# Side-chain replacements in a nanobody against an Imm27 family immunity protein

The surface this nanobody covers combines strands, part of a helix and glycine-rich loops, with two tryptophans offering broad faces to pack against. It belongs to an Imm27 family immunity protein from Rufibacter sediminis.

Target sequence: MRSLYKISLSGRMKLKKEEKELIGHWRVDGMLMKLDDVSQRIKELTESHLLKIATDESGWKVLYKDQEDGRFWELVYSESQMHGGGAPTLVHLSEAEAKESYMVVS

Starting nanobody: QVQLQESGGGLVQAGGSLRLSCAASGSIADAEFETWYRQAPGKQREWVATMINSGNIRYASSVEGRFTLSRDNAKNTVYLQMNSLKPEDTAVYYCNLEKDSTLYWGQGTQVTVSS

Predicted starting complex, target first:
Amino acid sequence: MRSLYKISLSGRMKLKKEEKELIGHWRVDGMLMKLDDVSQRIKELTESHLLKIATDESGWKVLYKDQEDGRFWELVYSESQMHGGGAPTLVHLSEAEAKESYMVVS
Amino acid sequence: QVQLQESGGGLVQAGGSLRLSCAASGSIADAEFETWYRQAPGKQREWVATMINSGNIRYASSVEGRFTLSRDNAKNTVYLQMNSLKPEDTAVYYCNLEKDSTLYWGQGTQVTVSS
Repeated sequence: MRSLYKISLSGRMKLKKEEKELIGHWRVDGMLMKLDDVSQRIKELTESHLLKIATDESGWKVLYKDQEDGRFWELVYSESQMHGGGAPTLVHLSEAEAKESYMVVS
Repeated sequence: QVQLQESGGGLVQAGGSLRLSCAASGSIADAEFETWYRQAPGKQREWVATMINSGNIRYASSVEGRFTLSRDNAKNTVYLQMNSLKPEDTAVYYCNLEKDSTLYWGQGTQVTVSS
């Protein structure tokens, strides 16, 4: 009864090996602007699954680590000029990229 | 569900200052972004400044150094302090709030800067 939905929800709450980038968008829903399903998945992942490691110097980019497979992910906000702070994007970073951006501070 | 009310606009001479307020009908403590936009007649809406939940702020280059964004969570209010105003700052100023994955807009307040 619930196993298919539970498996689907579990898959949504984990990042697959082939995923490298999740790009969120704003959408019109009736009279409101709301974050799309990808954006909501990004929020859920960053709140419940991914471990926050660091914030960049600006405070607008956040480094996360997936403790199941050790991959690094960066949360950014793009296109903010049009809709608030922008929709979230979650981008895979290699370990070298993560070190360059977050461990080497001038 | 959240209603935003801008205030503090008006007519001011170039070089002057104004402080805009954006009062929310509910808590803003958990809002993801608080943003000001402006729109002059016949022009596209222009981003002015955004504060992210962590408190970090970005400004448009046209206003950086002159405008300061702040908030008071106890009063559920966001402020835009505008100094060294120029005629090109003349516009309707709108506040915007992202809360619970939803954008909310105020109705705007007019700022007119005379030369």

Every structure and outcome here comes from computation, with no laboratory measurement behind it. Each variant is made from, and compared with, the best design so far, called the template. Numbering runs sequentially along each chain and follows no antibody scheme.

## S101N/L103N

What happens when the binder's CDR3 takes asparagines at 101 and 103?

Prediction: Computed binding goes down. In the template, S101 and L103 make backbone hydrogen bonds to target L35 and M33 respectively, and L103 rests against target W26, M33 and H83. Losing that nonpolar packing may matter, but the variant cannot be placed reliably on the target.

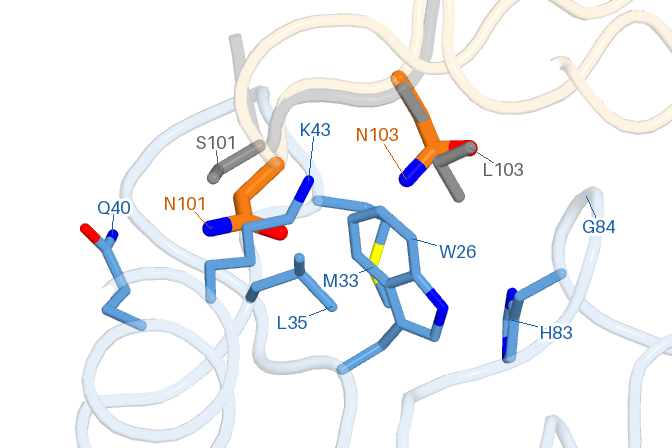
S101N/L103N is laid onto the template's pose near target W26, M33 and L35, with old side chains gray, new ones orange and target residues blue. Each close-up shows one of several predicted models, with close polar atoms joined by dashes; the discussion ignores those that don't recur across predictions.

## I52V/T102I

How does the binder fare with valine at 52 in CDR2 and isoleucine at 102 in CDR3?

Prediction: Predicted binding is weaker. Binder I52 lies against target W60 and Y77, and binder T102 against target L32. With no dependable pose for the variant, neither replacement can be singled out.

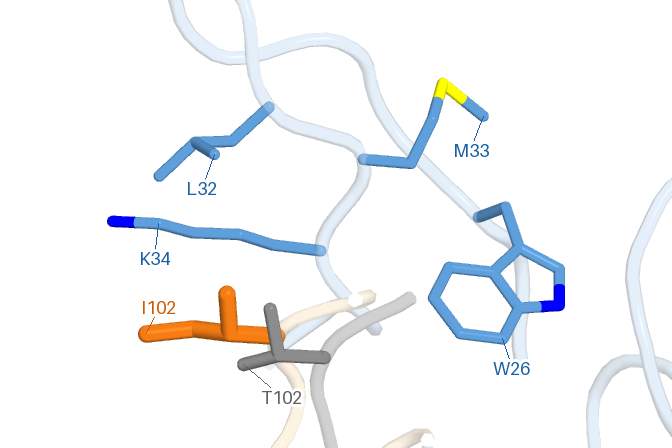
T102I is shown beside target L32, M33 and K34.

## T102N

What does asparagine at binder position 102 do alone?

Prediction: It lowers computed binding. The template's threonine touches target L32, while the variant's placement is uncertain, so the contacts do not explain the preference.

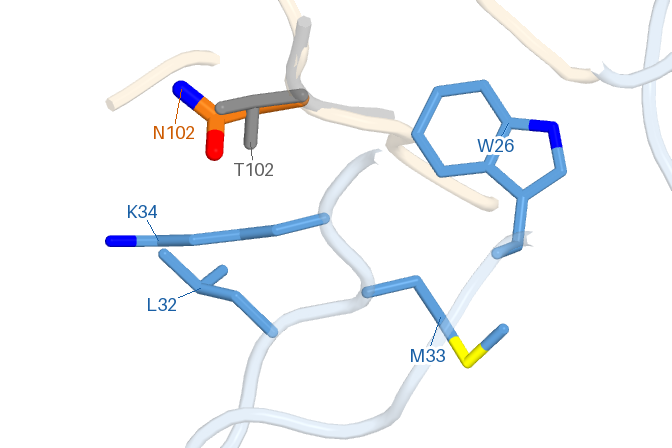
T102N appears with target L32, M33 and K34.

## I52N

What if the hydrophobic I52 in CDR2 becomes a polar asparagine?

Prediction: Predicted binding is much stronger. Binder N52 gives up target Y77, stays against W60 and adds a hydrogen bond to the G59 backbone. Nearby, binder N56 also comes to touch target W60. A short amide probably suits this site because it can pair with the loop's backbone while staying beside the ring. This variant becomes the template.

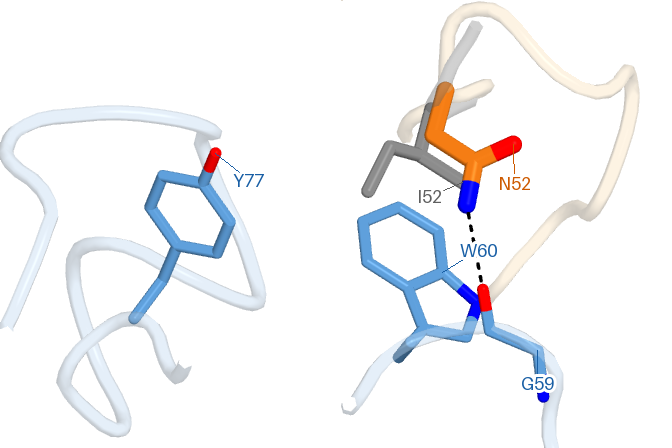
I52N is drawn among target G59, W60 and Y77.

## N56F/S101L

What comes of larger, nonpolar side chains at 56 in CDR2 and 101 in CDR3?

Prediction: Computed binding goes up. Binder F56 keeps target G59 and W60 and adds S58. Binder L101 retains its backbone bond and packing with target L35 and reaches the helix at S39, Q40 and K43. Elsewhere, binder E32 forms a salt bridge with target K43, and binder T50 meets target G84. Broader coverage plausibly explains the gain, and both replacements are carried forward.

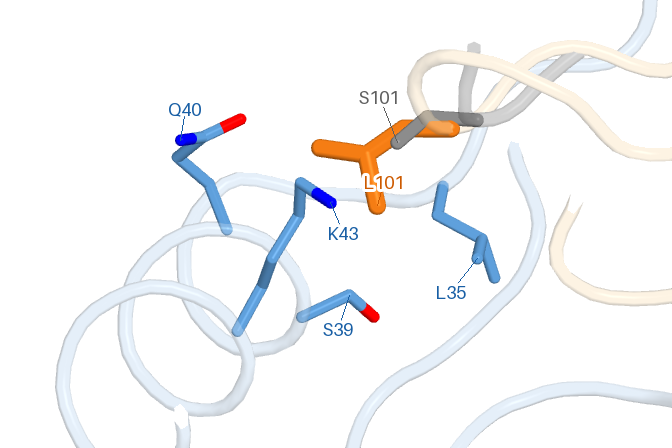
S101L is shown with target L35, S39, Q40 and K43.

## E98V/L103A

How does shortening the CDR3 side chains at 98 and 103 play out?

Prediction: The variant has stronger predicted binding. Both positions still touch target W26. Binder A103 loses leucine's packing against target M33 but keeps the backbone hydrogen bond to it. Removing a charge beside the tryptophan may help, as may a less crowded fit, though the two effects cannot be separated. Both replacements join the template.

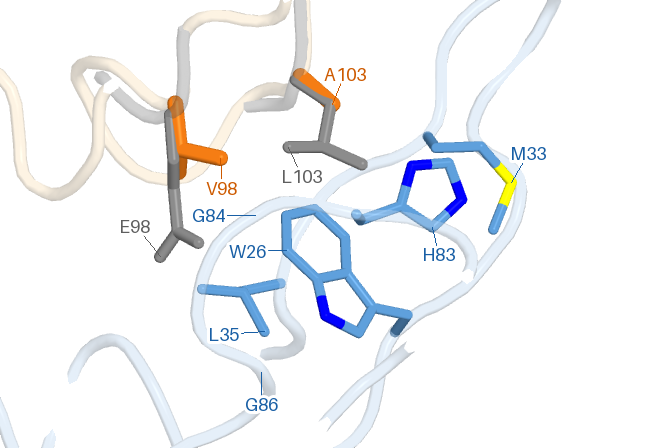
E98V/L103A appears near target W26, M33 and L35.

## L101V

What changes with valine in place of the binder's L101?

Prediction: Computed binding falls. Valine preserves the backbone bond to target L35 and the packing against L35 and Q40, but loses K43. Leucine's extra length seems useful for reaching the helix, where even lysine offers a nonpolar stretch of side chain.

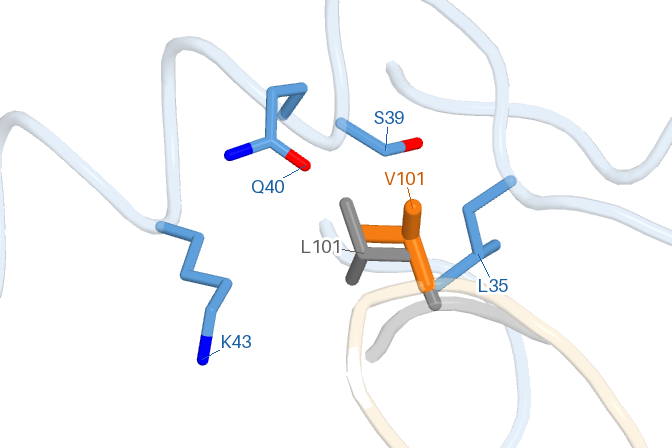
L101V is drawn beside target L35, Q40 and K43.

## R58Q/L101S

What follows from glutamine at 58 in CDR2 and a return to serine at 101?

Prediction: Predicted binding weakens. Binder Q58 still lies against target W60 but, being neutral, loses arginine's salt bridge to target E79. Binder S101 holds target L35 and lets go of Q40 and K43. Either loss could contribute.

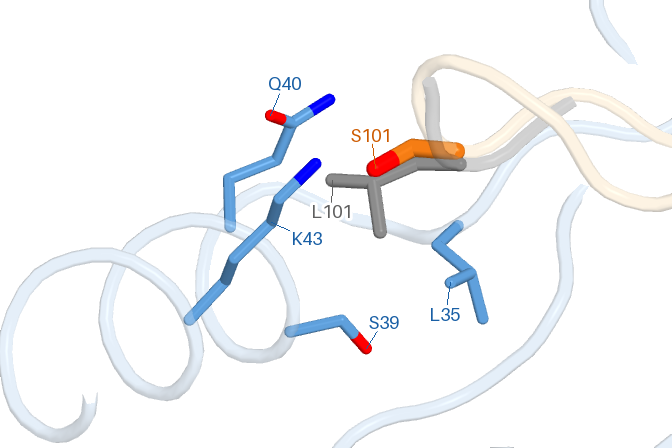
L101S is shown with target L35, Q40 and K43.

## F33I/V98M

What is the effect of isoleucine at 33 in CDR1 with methionine at 98 in CDR3?

Prediction: Computed binding drops sharply. The binder's F33 ring sits against target W60, Y77 and G85, whereas isoleucine touches W60 and G84. Binder M98 keeps target W26 and extends to L35. The cost may lie in lost aromatic packing, extra bulk at 98, or both.

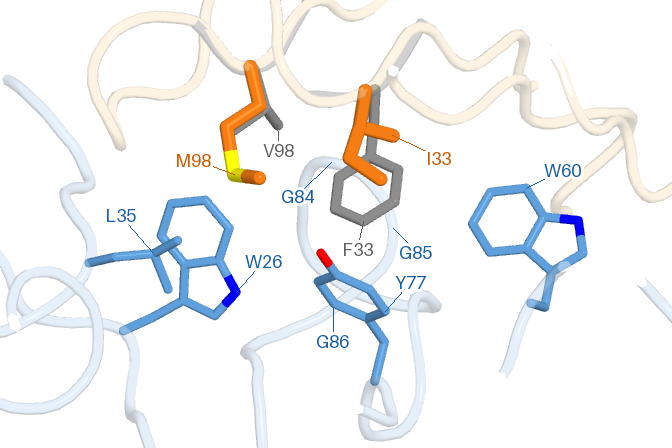
F33I/V98M appears among target W26, L35, W60 and Y77.

## N52E/V98L

How does the binder respond to glutamate at 52 and leucine at 98?

Prediction: Its predicted binding is far weaker. Binder E52 keeps no stable contact, losing the hydrogen bond to target G59 and the packing against W60, and binder F56 parts from target S58. Unlike an amide, a carboxylate cannot donate a hydrogen bond, which may be part of the cause. Binder L98 touches target L35 as well as W26, but its own effect is unresolved.

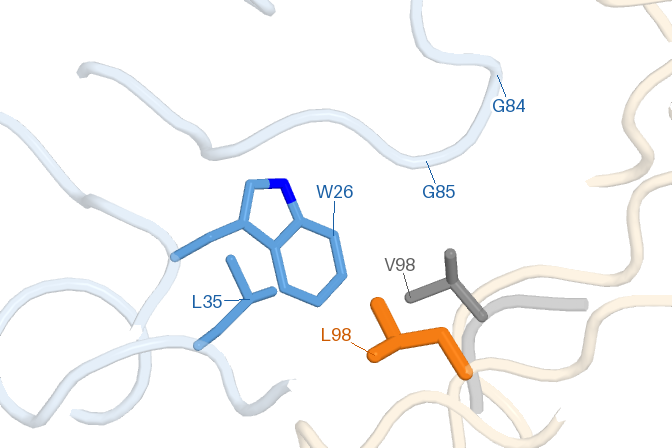
V98L is drawn near target W26, L35, G84 and G85.

## F56N/V98E

What if binder positions 56 and 98 revert to their starting residues?

Prediction: Computed binding goes down. Binder N56 touches target G59 and W60, where the template's phenylalanine covers S58 and G59. Binder E98 stays against target W26 and adds hydrogen bonds to the G84 and G85 backbone. Those bonds may not repay the cost of stripping water from a charge, and losing the ring at 56 could also count.

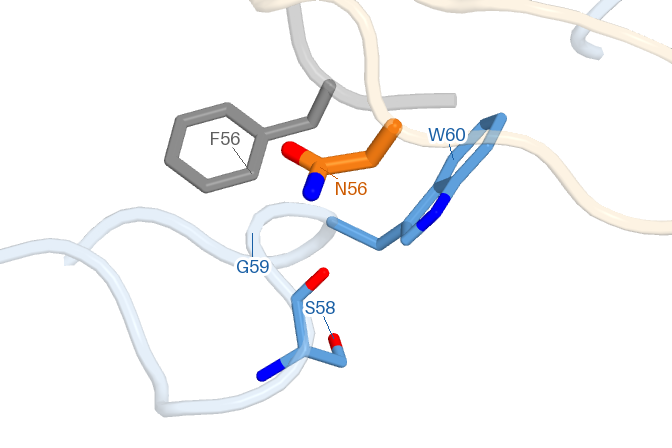
F56N is shown alongside target S58, G59 and W60.

## F56L/T102E

What do leucine at 56 and glutamate at 102 do for the binder?

Prediction: They make predicted binding much weaker. Binder E102 gains a salt bridge with target K34 but loses threonine's contact with L32. Binder L56 keeps target G59 without S58, and binder N52 loses its hydrogen bond to target G59. The new charge pair apparently cannot offset these losses.

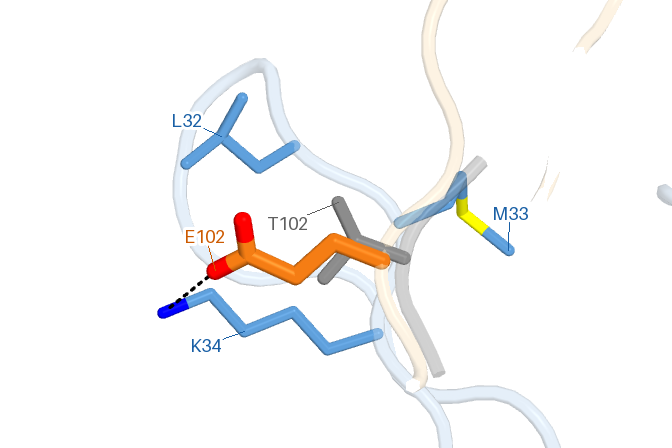
T102E appears beside target L32, M33 and K34.

## N52P

How does proline behave at binder position 52?

Prediction: Computed binding falls steeply. Proline still touches target W60 but has no amide side chain to bond with G59, and it may also reshape CDR2. Binder F56 gains a backbone hydrogen bond to target W60, evidently too little to compensate. This single replacement supports the idea that asparagine's hydrogen bond matters.

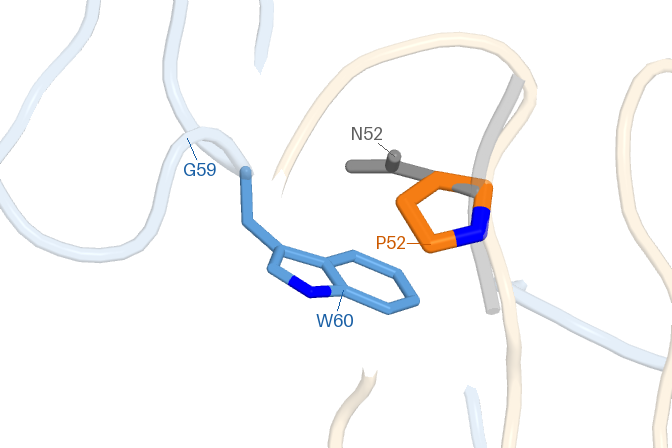
N52P is drawn with target G59 and W60.

## E34L/L101S

What results from leucine at 34 in CDR1 together with serine at 101?

Prediction: Predicted binding comes out weaker. Neither residue at binder position 34 makes a lasting target contact. Binder S101 again keeps target L35 but loses Q40 and K43, the likelier explanation, though an indirect effect from 34 is possible.

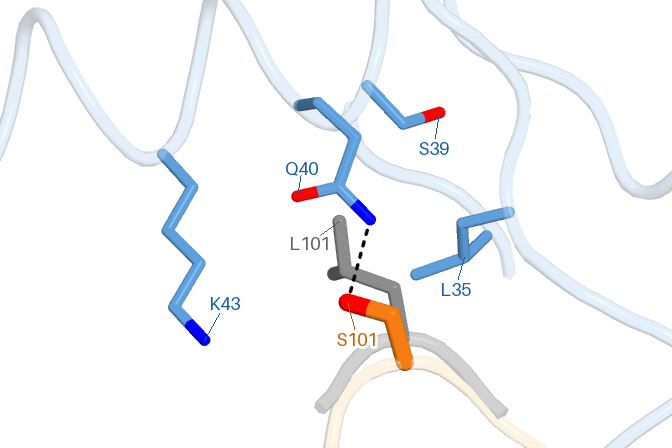
L101S is shown near target L35, S39, Q40 and K43.

## T50N/N96F

What about asparagine at 50 in CDR2 and phenylalanine at 96 in CDR3?

Prediction: Computed binding declines. Binder position 50 touches target W60 either way. Binder N96 only grazes target M82, H83 and G84, while phenylalanine settles against H83 and G84. These contacts leave the decline unexplained.

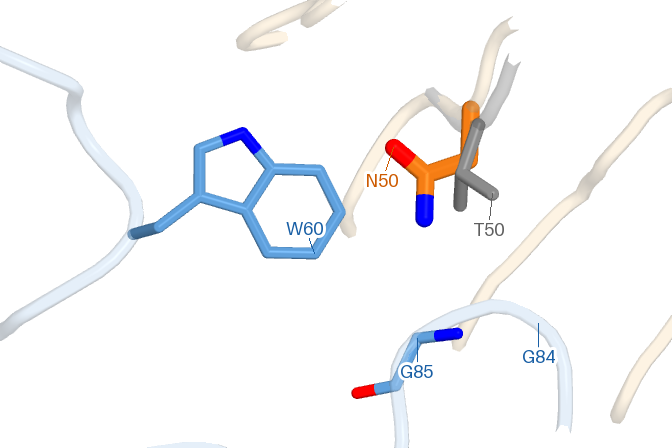
T50N appears with target W60, G84 and G85.

## V98I/L101S

How does CDR3 fare with isoleucine at 98 and serine at 101?

Prediction: Predicted binding is far weaker. Binder I98 still touches target W26, but binder A103 no longer does, and serine again gives up target Q40 and K43. The other variants with L101S lose less, suggesting that even a little extra bulk at 98 disturbs the fit around the tryptophan.

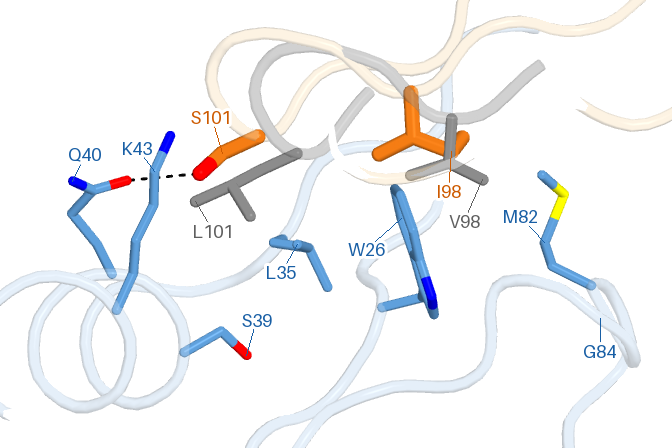
V98I/L101S is drawn among target W26, L35, Q40 and K43.

## I52N/N56F/E98V/S101L/L103A

The best design overall is the template established by E98V/L103A. Its predicted binding is much stronger than the starting nanobody's, and its interface is modelled with moderate confidence.

Final nanobody: QVQLQESGGGLVQAGGSLRLSCAASGSIADAEFETWYRQAPGKQREWVATMNNSGFIRYASSVEGRFTLSRDNAKNTVYLQMNSLKPEDTAVYYCNLVKDLTAYWGQGTQVTVSS

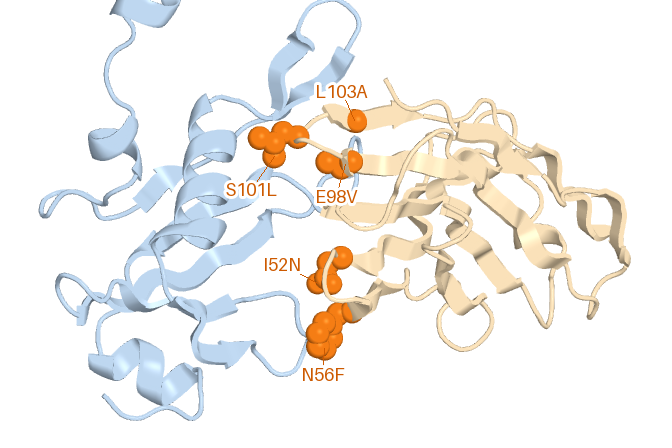
The whole complex shows the target in pale blue and the binder in pale orange, with side chains that differ from the start as orange spheres.

## What does this target want from a binder?

Around target G59 and W60, the predictions favor asparagine at binder position 52, the clearest single gain, probably for its bond to the loop backbone. They also lean toward aromatic rings at binder 33 and 56 and arginine at 58 opposite target E79, though that evidence comes from paired replacements. Binder Y37, never varied, hydrogen-bonds to the backbone of target H83 and G84.

In CDR3, they favor small nonpolar side chains at 98 and 103 against target W26, threonine at 102 beside target L32 and K34, and a leucine at 101 long enough to reach target K43, which also pairs with binder E32. Backbone hydrogen bonds to target M33 and L35 hold this stretch along the strand.

Computed binding argues against proline at binder 52, valine at 101 and asparagine at 102. Paired replacements also caution against glutamate at 52, serine at 101, and charge or added bulk at 98. A new salt bridge or extra packing does not ensure stronger predicted binding, especially when existing contacts are lost.